# Mutations at the interface of a nanobody and a homing endonuclease

The target, a homing endonuclease from Ahtivirus sagseatwo: MRDRDHKAEYARLTPEQKAKKIARNKLPEVIERKARWSIERESIRKQRFANNFSQVIAFFEERDNHEGCIGCGTYERLELDHINKEDKEFDPRPRMECKTMTKRQWRELDKCQLLCYDCHREKTANQNRK

The starting nanobody: QVQLQESGGGLVQAGGSLRLSCAASGISTSTYNMAWYRQTPGKQRERIAIIQSSGRTYYVDSVKGRFTISRDDAKNTMYLQMNSLIPEDTAVYYCNLFNFGSPDNEKFWGRGTQVTVSS

Backbone model:
């Protein structure tokens, strides 16, 4: 739920109205309710990411015919590495908190590979020796 | 034209050993990572061992301690020493050359060699 421009609305309040709004926002029940909503929203985002990332892992394992990291098979510290940096349009990882992955996101992921942190360092070292 | 040729497969008794070789022609292996896969009928190929261009090795649990992957880039050849073989190791074994994030996306496969372990 995106609210209206709160700055403009707040500026038009009388001093009495501002004081009442500040006092209401300090009530323990309001503070607790906002904290619960923040925790709930974060939980939903984490679950969506986990669901989407597991699908992404399965996509790469089927496409590339291996388990986990393409270099060593670990599932630890997996990264989405663009095979060709020049083809990158956006970073797909932050967008995986979405409810449903779009065709555009899957097209970007198809440009990537699963590579753990350690193998990514090895890839970079090999490229620098050129 | 890149070609990979596996050799050293065959029939062996349980508890025995085999050494597989993969010779590459038309390419220098020194900058490639190399792997062995195996496949049983009706199943997808399984990657069982990796040796990176750095020499670093990785194995799946089912072969760790029994199989040893190695490479000799001067001969453009990779090896798989297979000890303490069991009937479950029966499969077609494929060698594979691959690299990370190359614009060429070069993956090369051998034709496979049959390994059969009898009880």
């Amino acid at each position: 739920m995106r609210d209206r421009d709160h700055k403009a609305e707040y500026a038009r309040l009388t001093p009495e109205q501002k004081a009442k709004k500040i006092a209401r926002n300090k009530l323990p029940e309001v503070i607790e309710r906002k904290a619960r909503w923040s925790i709930e929203r974060e939980s939903i985002r984490k679950q969506r990411f986990a669901n989407n990332f597991s699908q992404v892992i399965a996509f790469f394992e089927e496409r590339d015919n291996h388990e986990g990291c393409i270099g060593c098979g670990t599932y630890e510290r997996l990264e989405l590495d663009h095979i060709n940096k020049e083809d990158k349009e956006f970073d797909p990882r932050p967008r995986m908190e979405c409810k449903t992955m779009t065709k555009r996101q899957w097209r970007e992921l198809d440009k990537c590979q699963l590579l753990c942190y350690d193998c990514h360092r090895e890839k970079t070292a090999n490229q620098n020796r050129k | 034209q890149v070609q990979l040729q596996e050799s050293g497969g065959g029939l062996v008794q349980a508890g025995g050993s085999l050494r597989l070789s993969c010779a590459a022609s038309g390419i220098s292996t020194s900058t490639y990572n190399m792997a062995w896969y195996r496949q049983t009928p009706g199943k997808q190929r399984e990657r069982i061992a990796i040796i990176q261009s750095s020499g670093r090795t990785y194995y799946v649990d089912s072969v760790k301690g029994r199989f040893t992957i190695s490479r000799d880039d001067a001969k453009n050849t990779m090896y798989l020493q297979m000890n303490s073989l069991i009937p479950e190791d029966t499969a077609v074994y494929y060698c594979n050359l691959f690299n990370f994030g190359s614009p060429d996306n070069e993956k090369f496969w051998g034709r496979g060699t049959q390994v059969t372990v009898s009880s």

Both chains are numbered sequentially, so nanobody positions follow no antibody numbering scheme. The site on the target comprises a loop running through Cys69, Ile70, Gly71 and Cys72, strand residues Gln113 and Leu115, and a helix bearing Cys119, Glu122 and Lys123, with Asp64 and Ile83 nearby.

In the starting nanobody, framework Arg47 hydrogen-bonds to that loop's backbone, as does Gln52 of CDR2. Also in CDR2, Ile50 and Tyr58 rest against the target's Cys72, and Ser54 hydrogen-bonds to its Glu122. From CDR3, Phe100 lies between the target's loop and helix, and Lys107 forms a salt bridge with its Asp64.

All structures and changes in binding described here are computational predictions, not measurements. Each variant is built from, and compared with, the best design so far, called the parent.

## S54R + G101R + S102R

With S54R + G101R + S102R, the nanobody is expected to be a weaker binder. In the parent, Ser54 hydrogen-bonds to the target's Glu122, while Gly101 and Ser102 only graze the target around Ile83. The variant has no reliable pose, so its contacts are unknown. The arginines may be too bulky, or be repelled near the target's Lys123. The parent is retained.

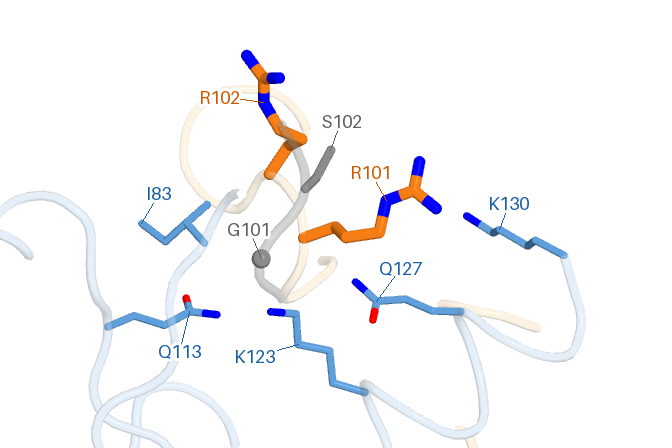
G101R and S102R near the target's Ile83, Gln113 and Lys123, with old side chains in gray, new ones in orange and target residues in blue. Each close-up shows one of several predicted models, with close polar atoms joined by dashes; a bond that most other predictions lack is treated as absent in the text.

## Y58K + G101E

Y58K + G101E is also expected to bind more weakly. Lysine removes the ring that covered the target's Cys72, and glutamate puts a long, charged side chain where CDR3 had none. Either could be responsible, and the model cannot place the variant with confidence. Neither mutation is kept.

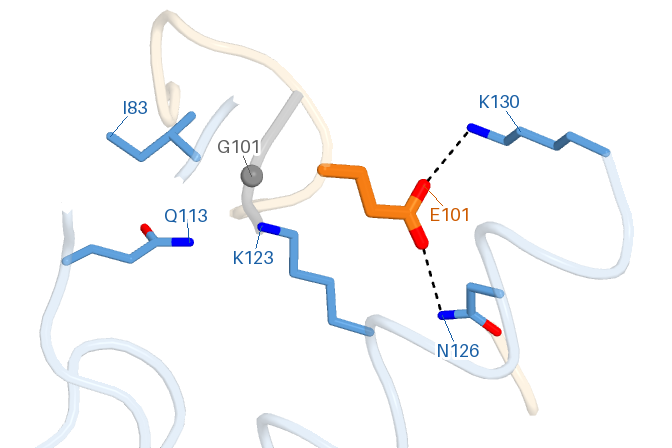
G101E beside the target's Ile83, Gln113, Lys123 and Asn126.

## Q52I + F100Y

A weaker binder is expected from Q52I + F100Y. Isoleucine cannot reproduce the side-chain hydrogen bond from Gln52 to the backbone of the target's Gly71. Tyrosine adds a hydroxyl to a ring that sat among the target's Ile70, Leu115 and Cys119, where it may lack a partner. No dependable pose emerges to test these ideas, and the parent stands.

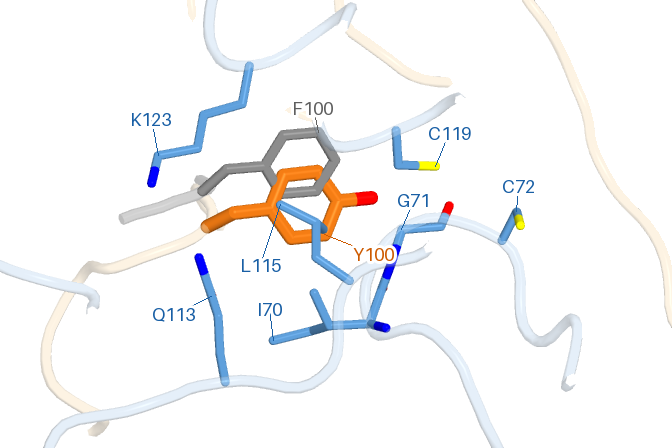
F100Y, overlaid on the parent's pose, among the target's Ile70, Gly71, Leu115 and Cys119.

## Q52H + F100W

The Q52H + F100W variant is expected to be a much stronger binder. His52 preserves the hydrogen bond to the target's Gly71 backbone, adds one to Glu122 and packs against both residues. Trp100 gives up the target's Ile70 but keeps Gly71, Leu115, Cys119 and Lys123, and extends to Glu122. The nanobody's Lys107 also gains a bond to the target's Asp64 backbone.

Both new side chains thus span the target's loop and helix. A ring with polar nitrogens and a broader aromatic surface plausibly suit that span, although their contributions cannot be separated. This variant becomes the parent.

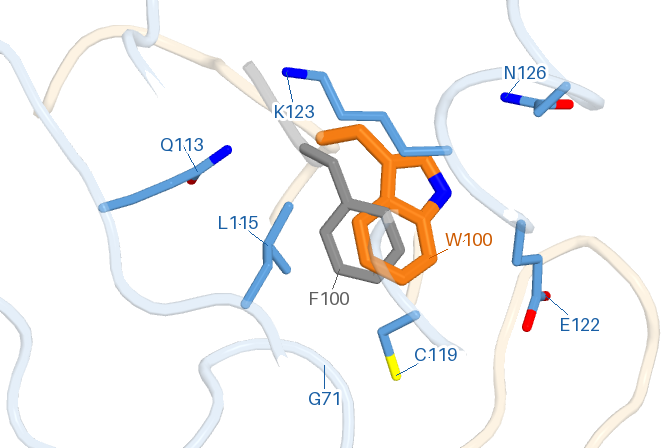
F100W with the target's Gly71, Leu115, Cys119, Glu122 and Lys123.

## W100D + G101V

W100D + G101V is expected to weaken binding greatly, and yields no trustworthy pose. Aspartate replaces the broad indole with a small charged group, probably ill suited to the target's Leu115 and Cys119. Valine may also restrict the CDR3 backbone where glycine left it flexible. Both mutations are dropped.

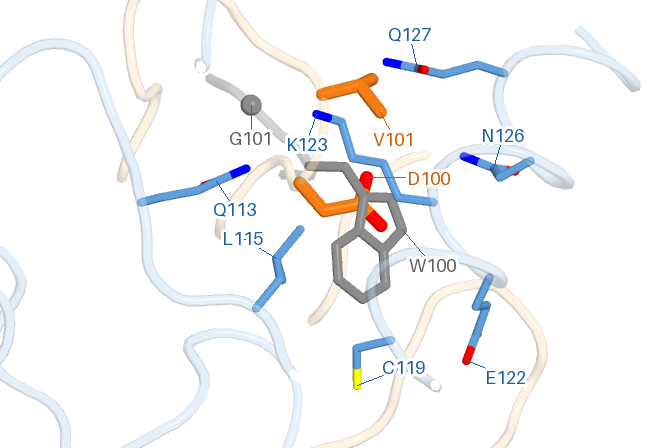
W100D and G101V, overlaid on the parent's pose, near the target's Leu115, Cys119 and Lys123.

## Y58L + G101E + S102W

Combining Y58L + G101E + S102W gives what is expected to be a far weaker binder. Leucine is hydrophobic but lacks the flat face that Tyr58 offered the target's Cys72, and large residues replace small ones that merely brushed its Ile83. With the pose unresolved, the cause remains open. The parent is unchanged.

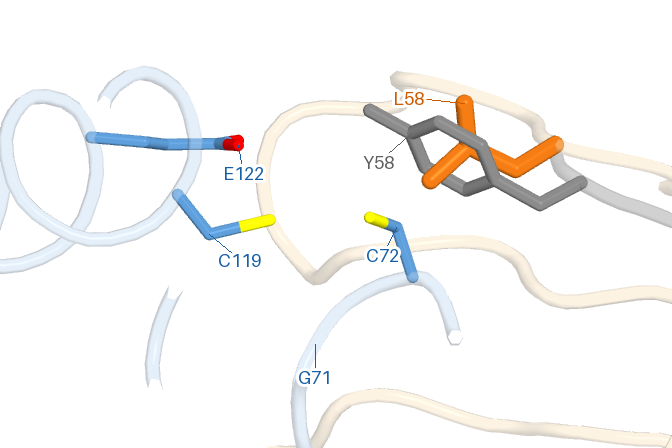
Y58L near the target's Gly71, Cys72, Cys119 and Glu122.

## F98M + S102D

For F98M + S102D, the expectation is a weaker binder. Met98 packs against the target's Ile70 as phenylalanine did, and Asp102, like serine, scarcely reaches Ile83. The differences lie elsewhere: the nanobody's Arg47 and Lys107 lose bonds to the backbone of the target's Cys69 and Asp64, respectively, and its Ile50 leaves Cys72. A new bond from the Arg45 backbone to the target's Asn65 apparently does not compensate, and the variant is set aside.

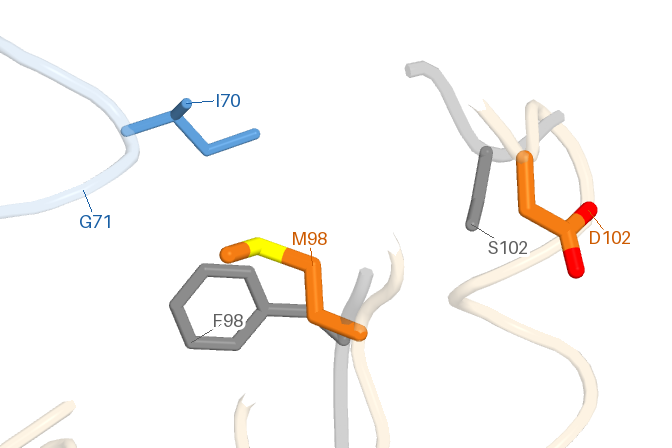
F98M and S102D with the target's Ile70 and Gly71.

## R56Y + G101D + P103R

R56Y + G101D + P103R is expected to make the nanobody a stronger binder. In CDR2, Tyr56 packs against the target's Glu122, replacing the salt bridge made by arginine. In CDR3, Asp101 and Arg103 both settle against the target's Ile83, which glycine only skimmed and proline did not steadily contact.

Between them, the unmutated Ser102 now hydrogen-bonds to the target's Asp64 and Gln113 and packs against Ile70, although the nanobody's Lys107 loses its bond to the Asp64 backbone. Replacing glycine and proline may let CDR3 lie closer to the target. All three mutations are carried forward.

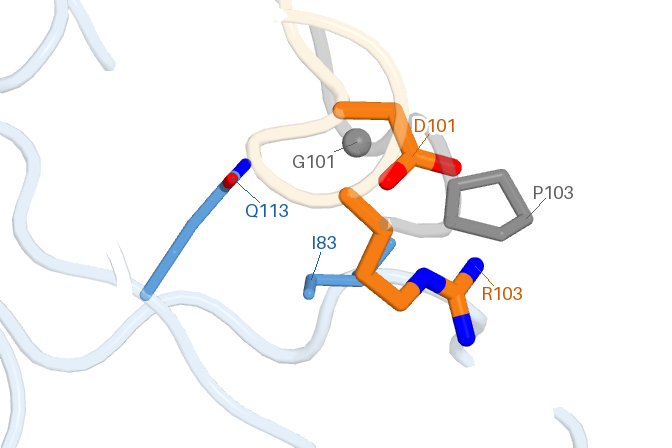
G101D and P103R beside the target's Ile83 and Gln113.

## T31I + Y58F

Expected binding is essentially unchanged by T31I + Y58F. Position 31, in CDR1, has no lasting target contact with either residue. Phe58 still covers the target's Cys72, suggesting that the ring matters more there than the hydroxyl. The pose shifts, however: the nanobody's Tyr37 gains contact with the target's Asn65 and its Trp100 backbone bonds to Lys123, while Asp101 and Ser102 lose contacts. The parent is kept.

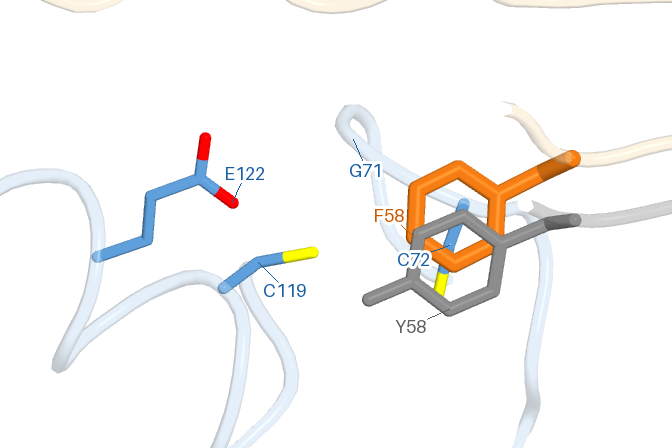
Y58F near the target's Gly71, Cys72, Cys119 and Glu122.

## S54H + S102Q

A much weaker binder is expected when S54H + S102Q is introduced. Both serines make short-reach hydrogen bonds, Ser54 to the target's Glu122 and Ser102 to its Asp64 and Gln113. The replacements can also hydrogen-bond but may be too large for those distances. No convincing pose is found, and both serines stay.

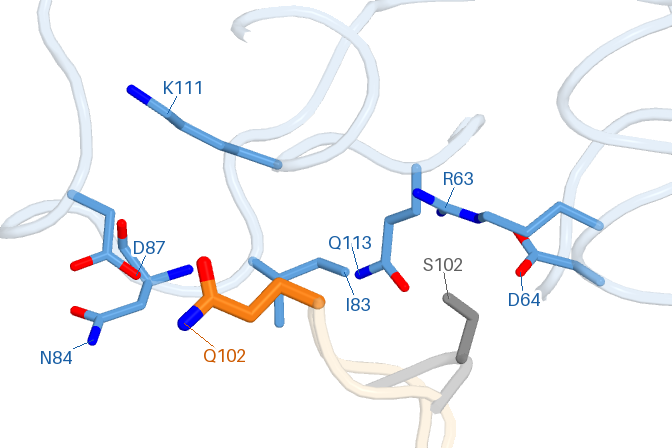
S102Q, overlaid on the parent's pose, near the target's Arg63, Asp64, Ile83 and Gln113.

## H52S + S102R

H52S + S102R, too, is expected to be a far weaker binder. Serine is probably too short to link the target's Gly71 and Glu122 as His52 does, while arginine must fit where a small hydroxyl met the target's Asp64 and Gln113. The variant has no well-defined placement and is discarded.

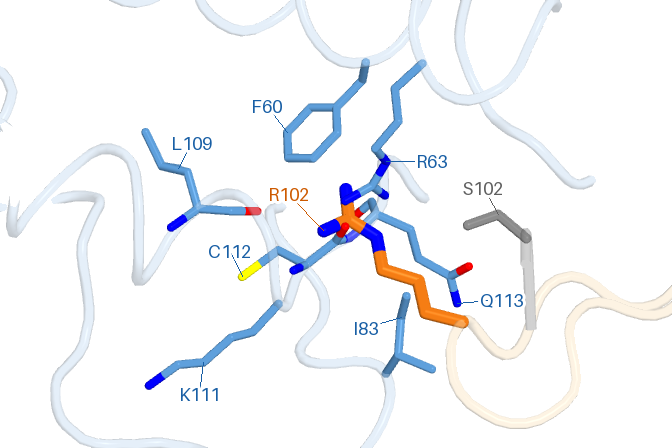
S102R, overlaid on the parent's pose, near the target's Arg63, Ile83, Lys111 and Gln113.

## W100F + S102V

Under W100F + S102V, expected binding falls sharply. Phenylalanine, the starting residue, offers the target's helix less surface than tryptophan. Valine has no hydroxyl with which to bond to the target's Asp64 or Gln113. In the absence of a credible pose the two effects cannot be weighed, and the parent remains.

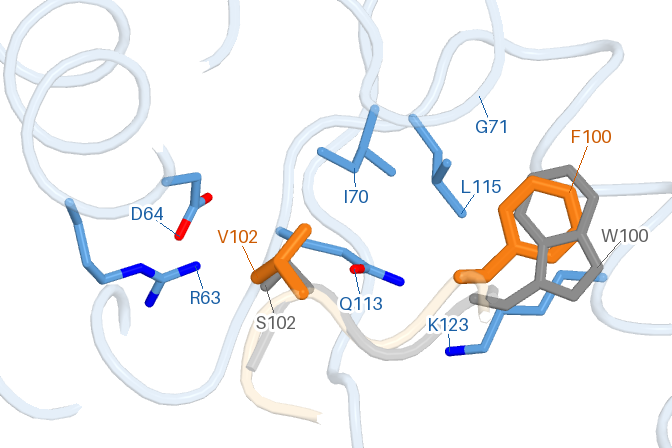
W100F and S102V with the target's Asp64, Ile70, Gln113 and Leu115.

## W100Y + S102K

The W100Y + S102K variant is likewise expected to be a much weaker binder, and its pose is uncertain. Tyrosine is narrower than the indole lying across the target's Leu115 and Cys119. Lysine could in principle pair with the target's Asp64, but is probably too long for the space Ser102 occupies. Neither is adopted.

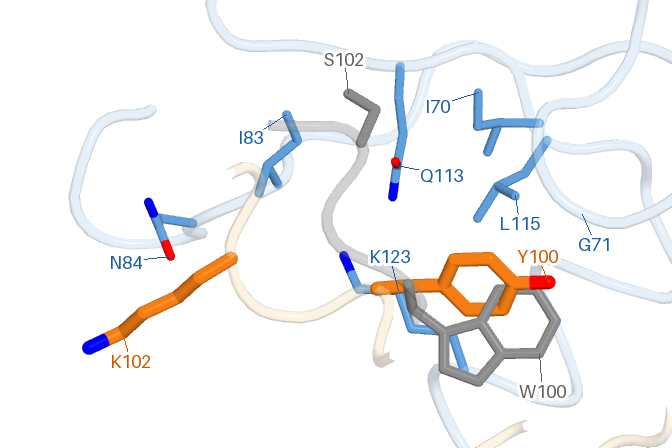
W100Y and S102K near the target's Ile70, Ile83, Gln113 and Leu115.

## H52Y + S102L

With H52Y + S102L, a considerably weaker binder is expected. Tyrosine retains a ring, but its polar group lies farther out than the histidine nitrogens that reach the target's Gly71 and Glu122. Leucine adds bulk and forfeits the side-chain hydrogen bonds of Ser102. The model settles on no pose, and the parent is retained.

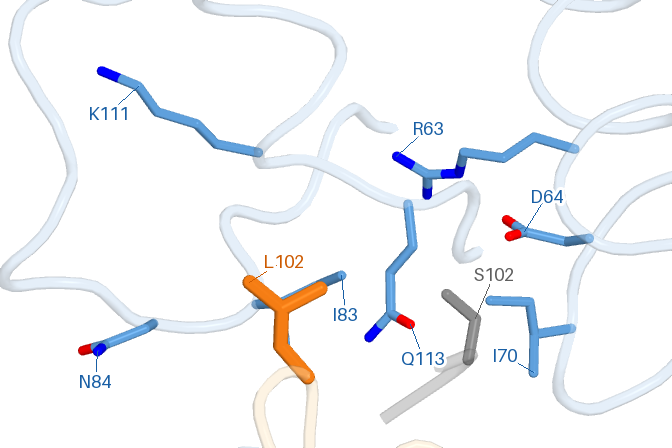
S102L, overlaid on the parent's pose, among the target's Asp64, Ile70, Ile83 and Gln113.

## I50T + N99G

I50T + N99G is expected to yield a stronger binder. The mutated positions themselves change little: Thr50 still lies against the target's Cys72, and Gly99, like asparagine, only brushes Ile70. Nearby, the nanobody's Arg47 exchanges a backbone partner, the target's Cys69, for Gly71 and packs against Cys72. Tyr56 extends to the target's Asp118, while His52 loses its packing on Gly71. Smaller residues may let the surfaces settle together differently, though that is an inference. This variant is the new parent.

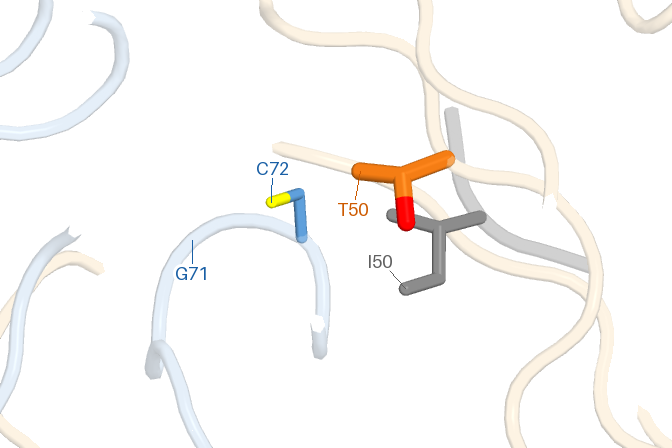
I50T beside the target's Gly71 and Cys72.

## T50V + S102N + R103A

T50V + S102N + R103A is expected to be a far weaker binder. Val50, although similar in shape to threonine, leaves the target's Cys72 and only grazes Gly71. Asn102 holds none of the serine's contacts. Ala103 loses the arginine's packing against the target's Arg63 and Ile83 and its bond to the Asp110 backbone, and relief of the like-charge pairing with Arg63 apparently cannot offset the losses. The nanobody's Arg47 and Tyr56 also lose their recent gains. The variant is rejected.

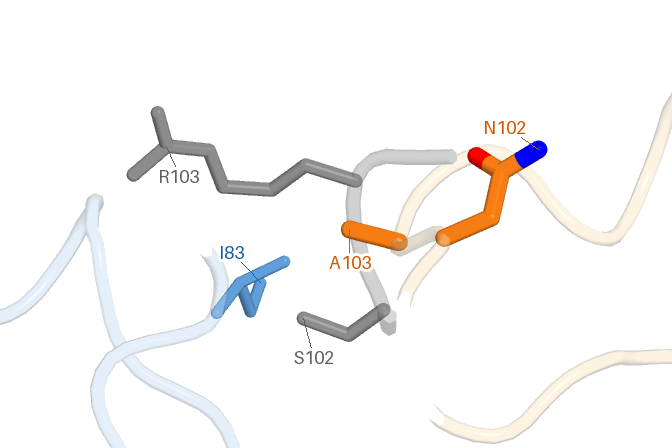
S102N and R103A near the target's Ile83, with the parent overlaid on the variant's pose.

## Y56D + F98Y

Weaker binding is expected for Y56D + F98Y. Asp56 places a negative charge beside the target's Glu122, where tyrosine had packed against both Asp118 and Glu122. Tyr98 adds a hydrogen bond to the target's Gly71 backbone, but the nanobody's Thr50 leaves Cys72 and its Tyr58 loses contact with the target's Thr74. Charge repulsion and lost packing plausibly outweigh the new bond, and the parent stands.

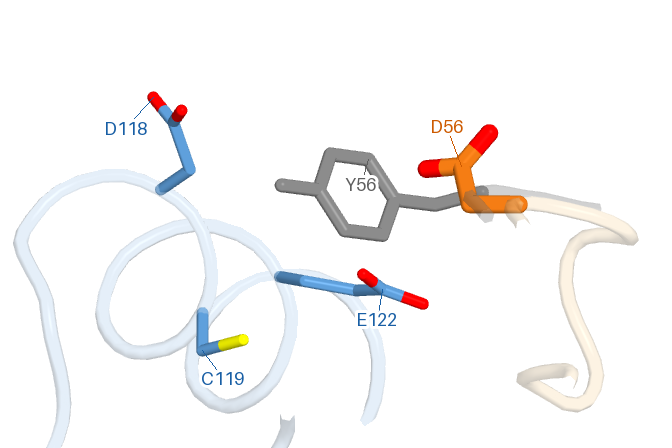
Y56D beside the target's Asp118, Cys119 and Glu122.

## S53N + Y56T

The S53N + Y56T nanobody is expected to be a weaker binder. Position 53 remains marginal to the target's Asn126. Thr56 barely reaches the target's Glu122, and the nanobody's Arg47 and Thr50 both come away from Cys72, while Tyr58 loses its bond to the target's Thr74. Since threonine is uncharged, the result suggests that position 56 needs reach as well as a compatible charge. Neither mutation is kept.

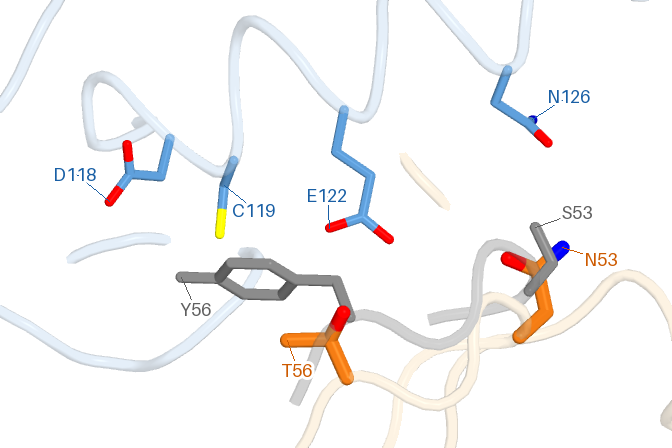
Y56T and S53N with the target's Asp118, Glu122 and Asn126.

## The resulting design

The best design carries I50T + Q52H + R56Y + N99G + F100W + G101D + P103R: QVQLQESGGGLVQAGGSLRLSCAASGISTSTYNMAWYRQTPGKQRERIATIHSSGYTYYVDSVKGRFTISRDDAKNTMYLQMNSLIPEDTAVYYCNLFGWDSRDNEKFWGRGTQVTVSS

It is expected to be a much stronger binder than the starting nanobody, although its modelled interface is only moderately confident.

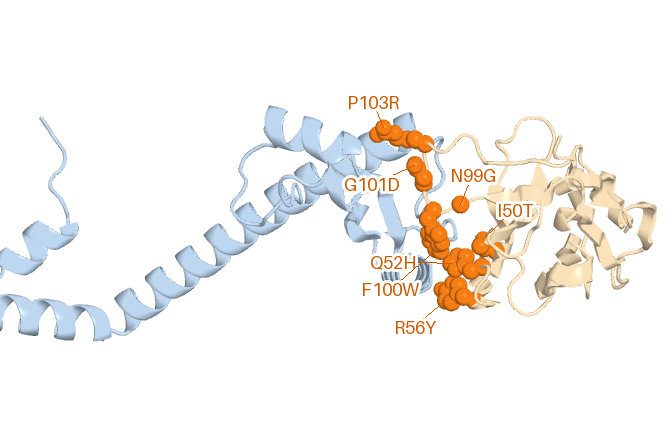
The whole complex, with the target in pale blue, the nanobody in pale orange and side chains that differ from the start as orange spheres.

## What the target asks of a binder

The predictions favor bridging the target's Gly71 loop and Glu122 helix, with a broad tryptophan at nanobody position 100 and a histidine at 52 that hydrogen-bonds to both. Along the helix, they favor a small hydroxyl at 54 and a tyrosine at 56. Around the target's Cys72, they favor threonine at 50, alongside glycine at 99, and an aromatic ring at 58. Phe98 packs against the target's Gly71, while framework Arg47 bonds to the loop backbone and, with Tyr37, engages the target's Glu67.

In CDR3, the preferred arrangement has Asp101 and Arg103 against the target's Ile83, flanking a serine at 102 that bonds to its Asp64 and Gln113. Every variant replacing that serine is predicted to bind more weakly.

The predictions argue against larger residues at 54 or 102, smaller ones at 100, non-aromatic ones at 58, and short or acidic ones at 56. Because every variant combines mutations, these preferences are inferred from recurring patterns, and none is established for a single position alone.